The target is a nuclear transport factor 2 family protein from Nocardia.

Target sequence: MPGKLGRGPANPLANVTGMSEISDVADRLAIIETITKMFVYCDQKRWDDLLGVFTEKVDFDGGFGGAAAVRDAADIVGDWRTGLGDLDALQHQSGNHLIELRGDTAKVHADSIAVHVKNDAVHGKTRTFIGSYDLAVERGGDGWRVSKFHYLLKAIEGNADLT

Starting minibinder sequence: NFEVKKAHVGMPFMLKGVAKHHPSPEFREEAKKLLKELQELFHAGKDEEVLELIAEVEEKIAANQ

In silico complex, binder last:
């Protein structure tokens, strides 16, 4: 009579759609945190931490002209360190995440409003960027990393060069 | 004048990189002068002159690769 030992119904929790949905929710939250780290680390000028947000090579378009190209993340972060490092304040506020999750990769849309401050600027202390991001992330050994960074600039307000 | 502002934000990143890192000392000094000229034209509202100078800067950078 006990010839059915070892295989009842498969673990009902393993077969319930809710287990897959829980894993999907966790991935979506982790992806949002990775993107949030990208902006927070930039604002805090934590350049080494910011480098860790990216894959080694990034499909990059900074949004100011030219074609998209694959660049080393170290070069991209180096450019930001040079261009942003001496500003008095940086604030990138982002949101409106639309995530297309596909296993170990995701496409992400985000919007941002960014304000930059240079207190000694002659022609005005602030500039504001309004724009959107077409991002991609991929799962690595220690979490998600940004592998595509395409910025679409929509508007610039204030003193565009902070001089 | 959104396209002028957009181009003017991008060009200073490039010229600062040239001024700090380009192997030619003469071109590093020229990059500093070009950056200052761009800033003066931009804040004087001389949009067409800004765009003309940006095109000249792009040609100079290509010639000094």

Every structure and change in binding described here was computed, not measured.

The first mutant was V9D/F13L/K16L/F42P. The binder's Val9 had rested against target Phe64, Phe129 and Ala160, its Phe13 against Gly83 and Leu84, and its Phe42 against Ala160, while its Lys16 grazed Thr82. Predicted binding deteriorated sharply versus the starting design, and no reliable pose emerged. A charge among hydrophobic residues and a proline in a helix were both plausible culprits.

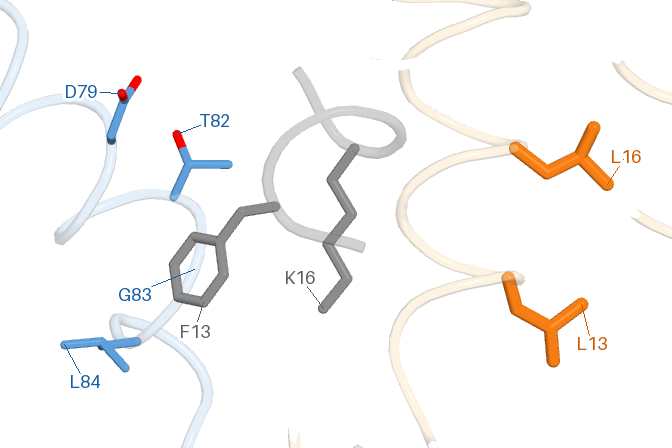
F13L and K16L laid onto the earlier pose, with old side chains gray, new ones orange, and target Asp79, Thr82, Gly83 and Leu84 blue. Throughout, dashed lines are the polar contacts of just the one model drawn; the text counts only contacts that most of the models share.

F13K removed the first-helix ring lying on target Gly83 and Leu84. It yielded a binder predicted to be about equivalent to the start, and was not kept. The lysine only skimmed target Asp79, Thr82 and Gly83, though new packing elsewhere, on target Ala160 and Asp161, may have compensated.

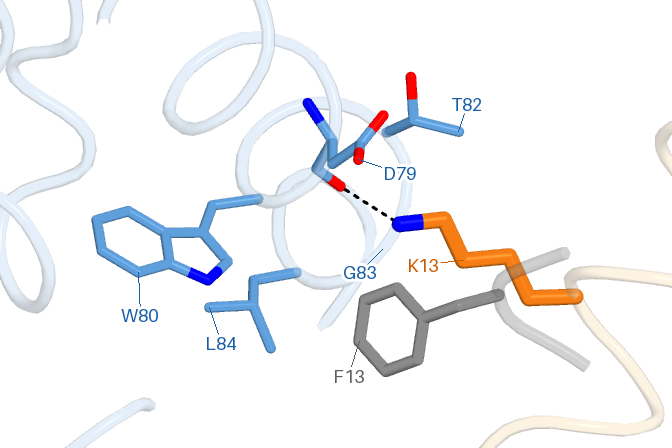
F13K beside target Asp79, Trp80, Thr82, Gly83 and Leu84.

K5E/K16H/K20V/F42L changed the binder's Lys5, which touched target Ile156, two lysines that brushed target Thr82, and the ring on target Ala160. It greatly weakened modelled binding. The binder could not be placed with confidence, and no single swap could be blamed.

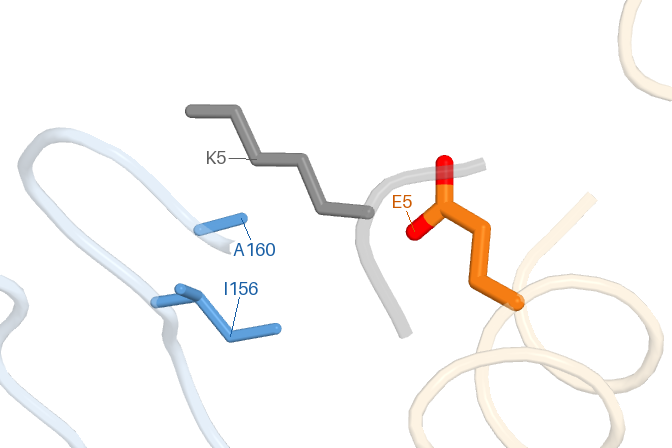
K5E laid onto the earlier pose, near target Ile156 and Ala160.

K5M changed only the lysine against target Ile156, and was predicted to roughly preserve affinity, so the starting design stayed. Methionine touched both Ile156 and Ala160 on the target, while binder His8 lost its hydrogen bond to target Asp161. The positive charge at position 5 seemed dispensable.

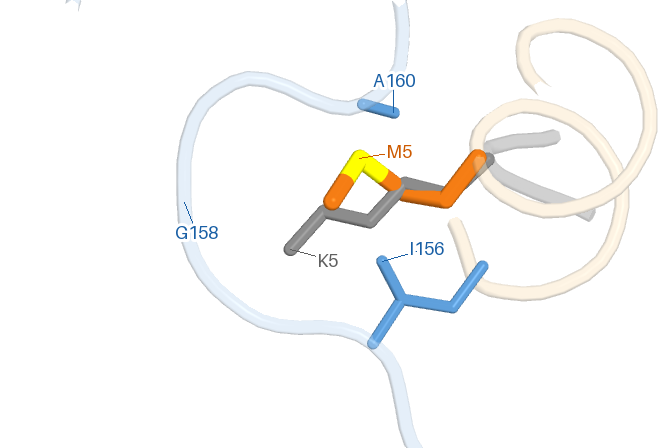
K5M with target Ile156, Gly158 and Ala160.

In K6E/V9T/Q39N, the old lysine had lain against target Phe64 and Leu153, the valine against Phe64, Phe129 and Ala160, and the glutamine against Thr163. Computed binding was much weaker than that of the start, with no dependable pose. Putting an acid and a hydroxyl against a hydrophobic patch may have been costly.

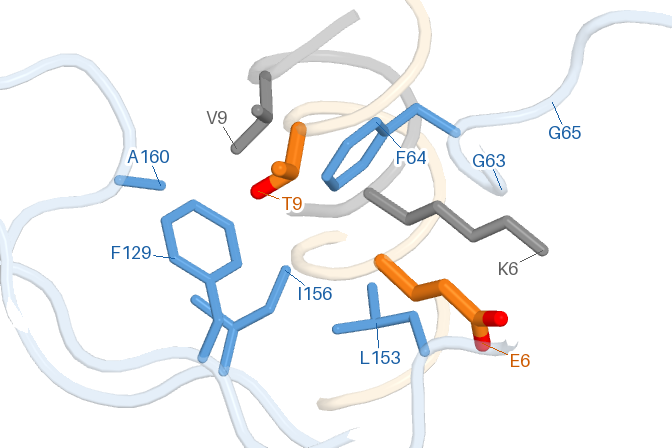
V9T and K6E near target Phe64, Phe129, Leu153 and Ala160.

F13Y added a hydroxyl to the ring on target Gly83 and Leu84. Predicted binding held about steady, and the swap was set aside. Tyrosine hydrogen-bonded to the backbone of target Asp79 and Trp80 and leaned on Asp79 and Gly83, but left Leu84. Polar groups give up water to form such bonds, which may explain the lack of gain.

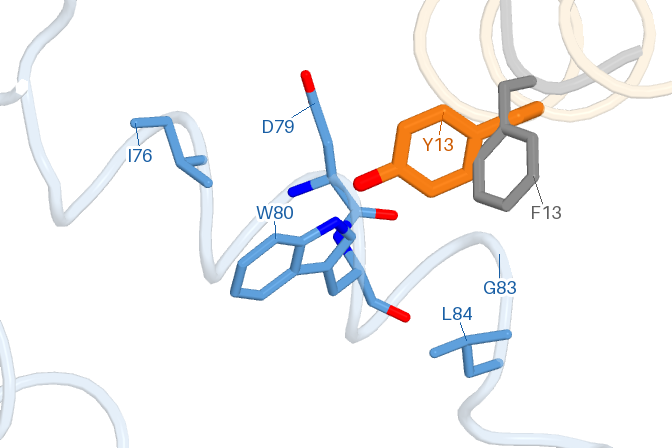
F13Y among target Asp79, Trp80, Gly83 and Leu84.

K6I put a branched side chain where lysine had spanned target Phe64 and Leu153. It yielded a looser binder in the prediction. Isoleucine reached only Phe64, and the hydrogen bond from binder His8 to target Asp161 disappeared. Being hydrophobic was apparently not enough here.

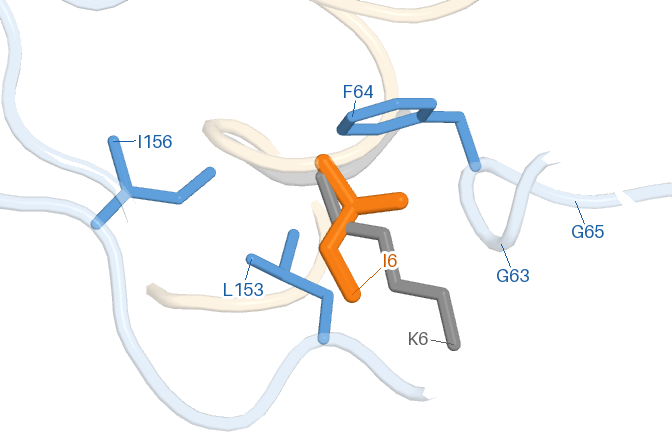
K6I facing target Phe64, Leu153 and Ile156.

Q39R/F42L/H43Y altered the second helix, where the binder's Gln39 met target Thr163 and its Phe42 met Ala160. Its His43 sat against target His123 and Asp161 and hydrogen-bonded to Asp161 and Thr163. The swaps weakened predicted binding and left the pose uncertain. Losing the histidine's hydrogen bonds was one possible cause.

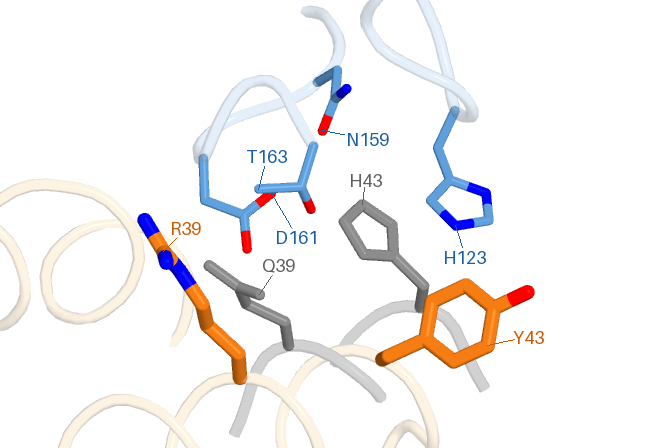
H43Y and Q39R with target His123, Asn159, Asp161 and Thr163.

G10D gave a side chain to a first-helix glycine that just grazed target Phe64. It was predicted to reduce affinity. The aspartate pressed against Phe64, and binder Phe42 gained a contact with target Asp161. More contact did not help, probably because an aromatic ring is a poor partner for a small polar group that prefers water.

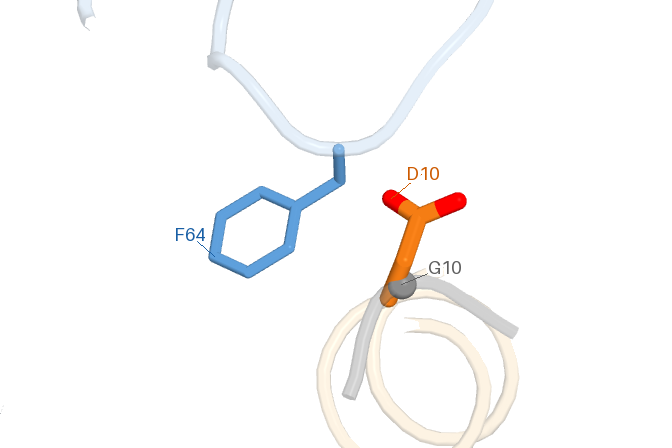
G10D next to target Phe64.

K6M replaced the lysine on target Phe64 and Leu153 with another long, unbranched residue. Modelled binding was weaker than that of the start. Methionine kept both partners, and binder Phe13 gained target Asp79, so the contacts did not explain the loss. Lysine's charged tip may have mattered.

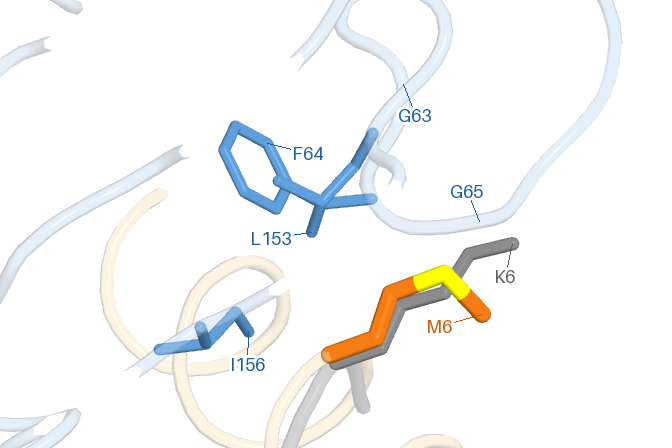
K6M alongside target Phe64, Leu153 and Ile156.

G17K changed a glycine farther along the first helix that had no consistent contact with the target. Predicted binding improved, making this the best design so far. The lysine lay against target Asp79 and formed a salt bridge with it. Reaching this residue apparently outweighed the nearby positive charge of target Arg71.

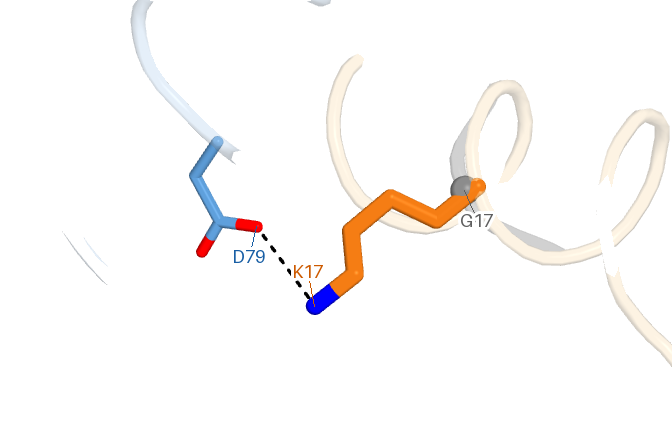
G17K with target Asp79.

K5L/Q39I/F42T was built on that design. The binder's Lys5 had touched target Ile156 and Ala160 and hydrogen-bonded to the Ile156 backbone, its Gln39 had brushed Asp161 and Thr163, and its Phe42 had covered Ala160. The computed result was a far looser binder with no trustworthy pose. Leucine cannot make that side-chain hydrogen bond, and two beta-branched residues may have unsettled the second helix.

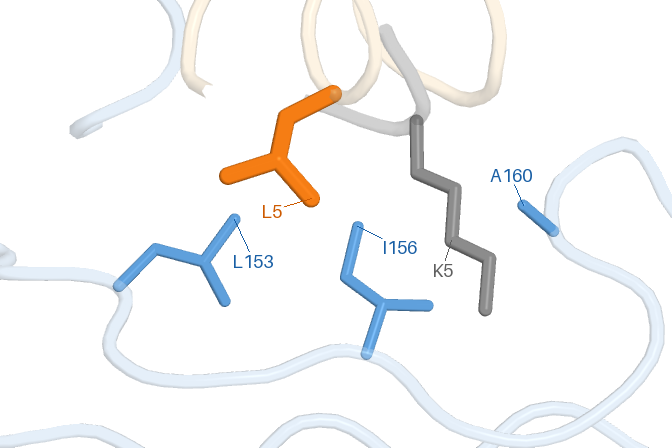
K5L near target Leu153, Ile156 and Ala160.

K5E/F13W/M14E/K17V changed the same binder Lys5, the ring on target Gly83, a methionine with no regular target contact, and the lysine paired with target Asp79. It greatly strengthened predicted binding, and all four swaps were carried forward. Tryptophan hydrogen-bonded to the target's Asp79 backbone and spread across Asp79, Trp80, Gly83 and Leu84. Valine settled on target Asp79 and Thr82, while binder Glu5 made only glancing contacts and Glu14 no steady ones. The indole, combining a broad surface with a hydrogen-bond donor, was a likely contributor, although no mutant isolated it. The salt bridge was evidently not essential, and K5E, part of an earlier loss, was tolerated in this company.

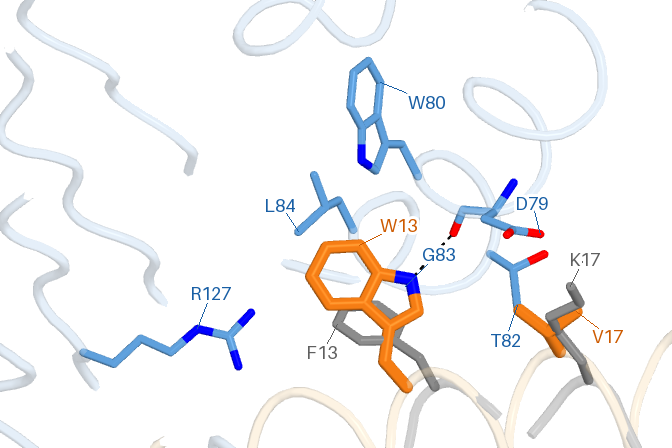
F13W and K17V with target Asp79, Trp80, Thr82, Gly83 and Leu84.

F2L/H8Y/G10N/W13F removed that tryptophan, the ring lying along the target strand from Leu153 to Ile156, the histidine bonded to target Asp161, and the glycine by target Phe64. Compared with the best design so far, it was predicted to reduce affinity severely. No convincing pose remained, perhaps because several anchors changed at once.

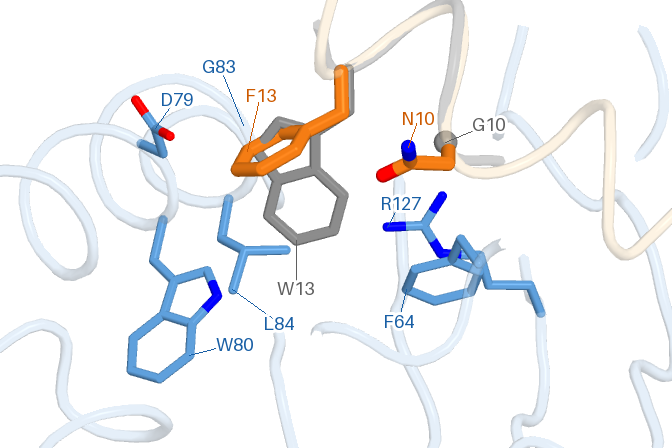
W13F and G10N near target Phe64, Asp79, Trp80 and Leu84.

G10N alone replaced the glycine at the edge of target Phe64. Computed binding was far weaker than that of the best design so far. Asparagine hardly touched Phe64. Despite added packing by binder Glu5 and Phe42, the binder's Val9 lost target Ala160 and its Trp13 lost Trp80 and Leu84. Together with G10D, this suggested that a polar side chain here keeps the helix from seating well.

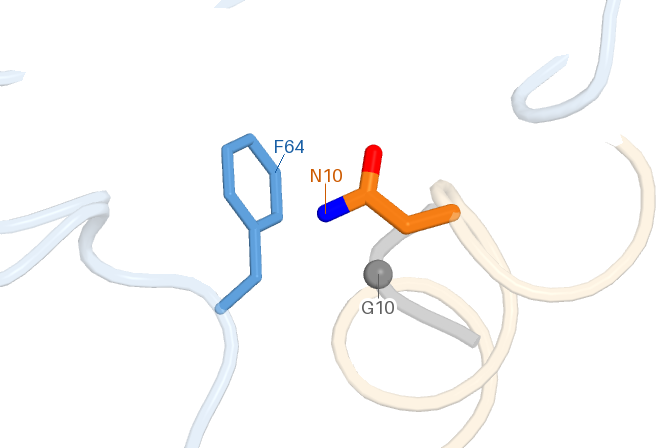
G10N beside target Phe64.

P12M/V18I/Q39G changed two first-helix residues without lasting target contacts, plus the glutamine that skimmed target Asp161 and Thr163. Predicted binding improved, and this became the best design so far. Methionine reached target Asp161, glycine grazed it, and isoleucine found no steady partner. Binder Glu5 settled onto target Ala160, while binder Val9 lost target Phe129. The new packing or the removal of a helical proline may have helped, but the swaps were not tested separately.

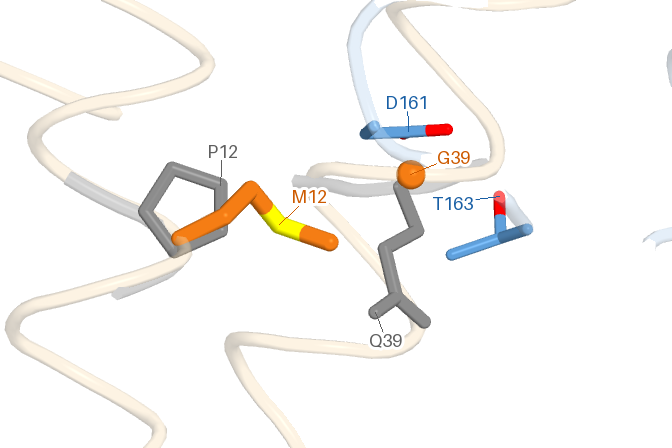
Q39G and P12M with target Asp161 and Thr163.

F2R/K6R/M12K replaced the ring on the target's Leu153 to Ile156 strand, the lysine on target Phe64 and Leu153, and the methionine on target Asp161. It yielded a binder expected to hold more loosely. Binder Arg2 kept only target Lys154, adding a hydrogen bond to its backbone, while the other two positions retained their partners. Lost coverage of the strand may have outweighed a new salt bridge between binder Lys16 and target Asp86.

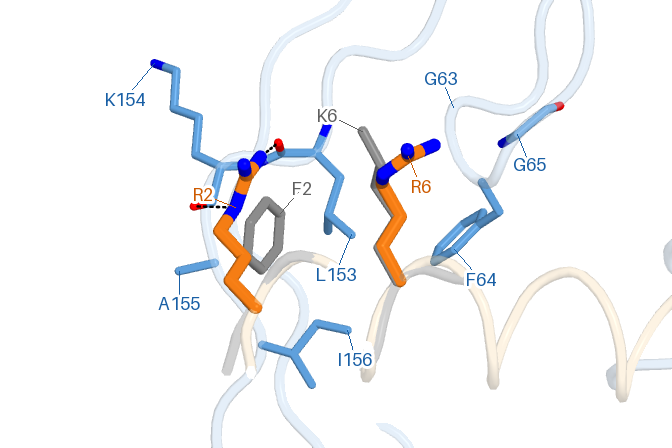
K6R and F2R near target Phe64 and Leu153 through Ile156.

V9I/W13Y/V17N changed the valine on target Phe64 and Ala160, the tryptophan covering target Trp80, Gly83 and Leu84, and the valine on target Asp79 and Thr82. It weakened modelled binding. Isoleucine added target Phe129, and asparagine hydrogen-bonded to Asp79 while touching Thr82. Tyrosine met target Phe64 and Gly83 and bonded to Arg127, but gave up Trp80, Leu84 and the tryptophan's bond to the Asp79 backbone, which may have been the costlier side of the trade.

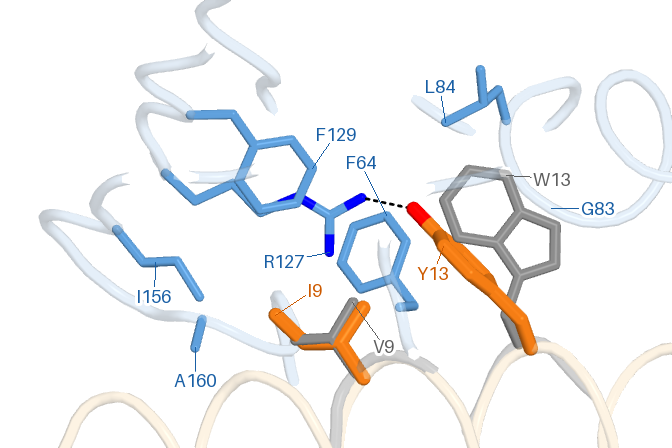
W13Y and V9I among target Phe64, Gly83, Arg127 and Phe129.

The best design overall was therefore the one that emerged from P12M/V18I/Q39G. It differed from the start by K5E/P12M/F13W/M14E/G17V/V18I/Q39G, and was predicted to bind far better, with a confidently modelled interface.

Final sequence: NFEVEKAHVGMMWELKVIAKHHPSPEFREEAKKLLKELGELFHAGKDEEVLELIAEVEEKIAANQ

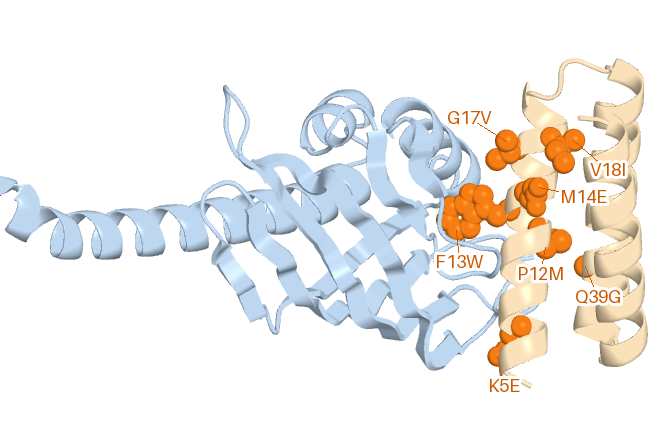
The whole final complex, with the target pale blue, the binder pale orange and side chains that differ from the start as orange spheres.

Against this target, the predictions favor a first helix that covers nonpolar surface and adds a few well-placed hydrogen bonds. At one end, that means an aromatic Phe2 along the target's Leu153 to Ile156 strand, Lys6 across target Phe64 and Leu153, a small hydrophobic residue such as Val9 on target Phe64 and Ala160, and glycine at position 10. Farther along, they favor the broad ring of Trp13 over target Trp80, Gly83 and Leu84, bonded to the Asp79 backbone, with a side chain at position 17 that reaches Asp79. Binder His21 adds a hydrogen bond to target Thr82.

On the target loop around Ala160 and Asp161, the favored design uses its His8 and His43 for hydrogen bonds and its Met12 and Phe42 for packing, though these were only ever changed in groups. Binder positions 5 and 39 appear more forgiving. The predictions argue against aspartate or asparagine at position 10 and hydrophobic replacements for Lys6. More tentatively, they disfavor polar residues at position 9, giving up the rings at positions 2 and 42, and trading broad packing for an extra polar contact.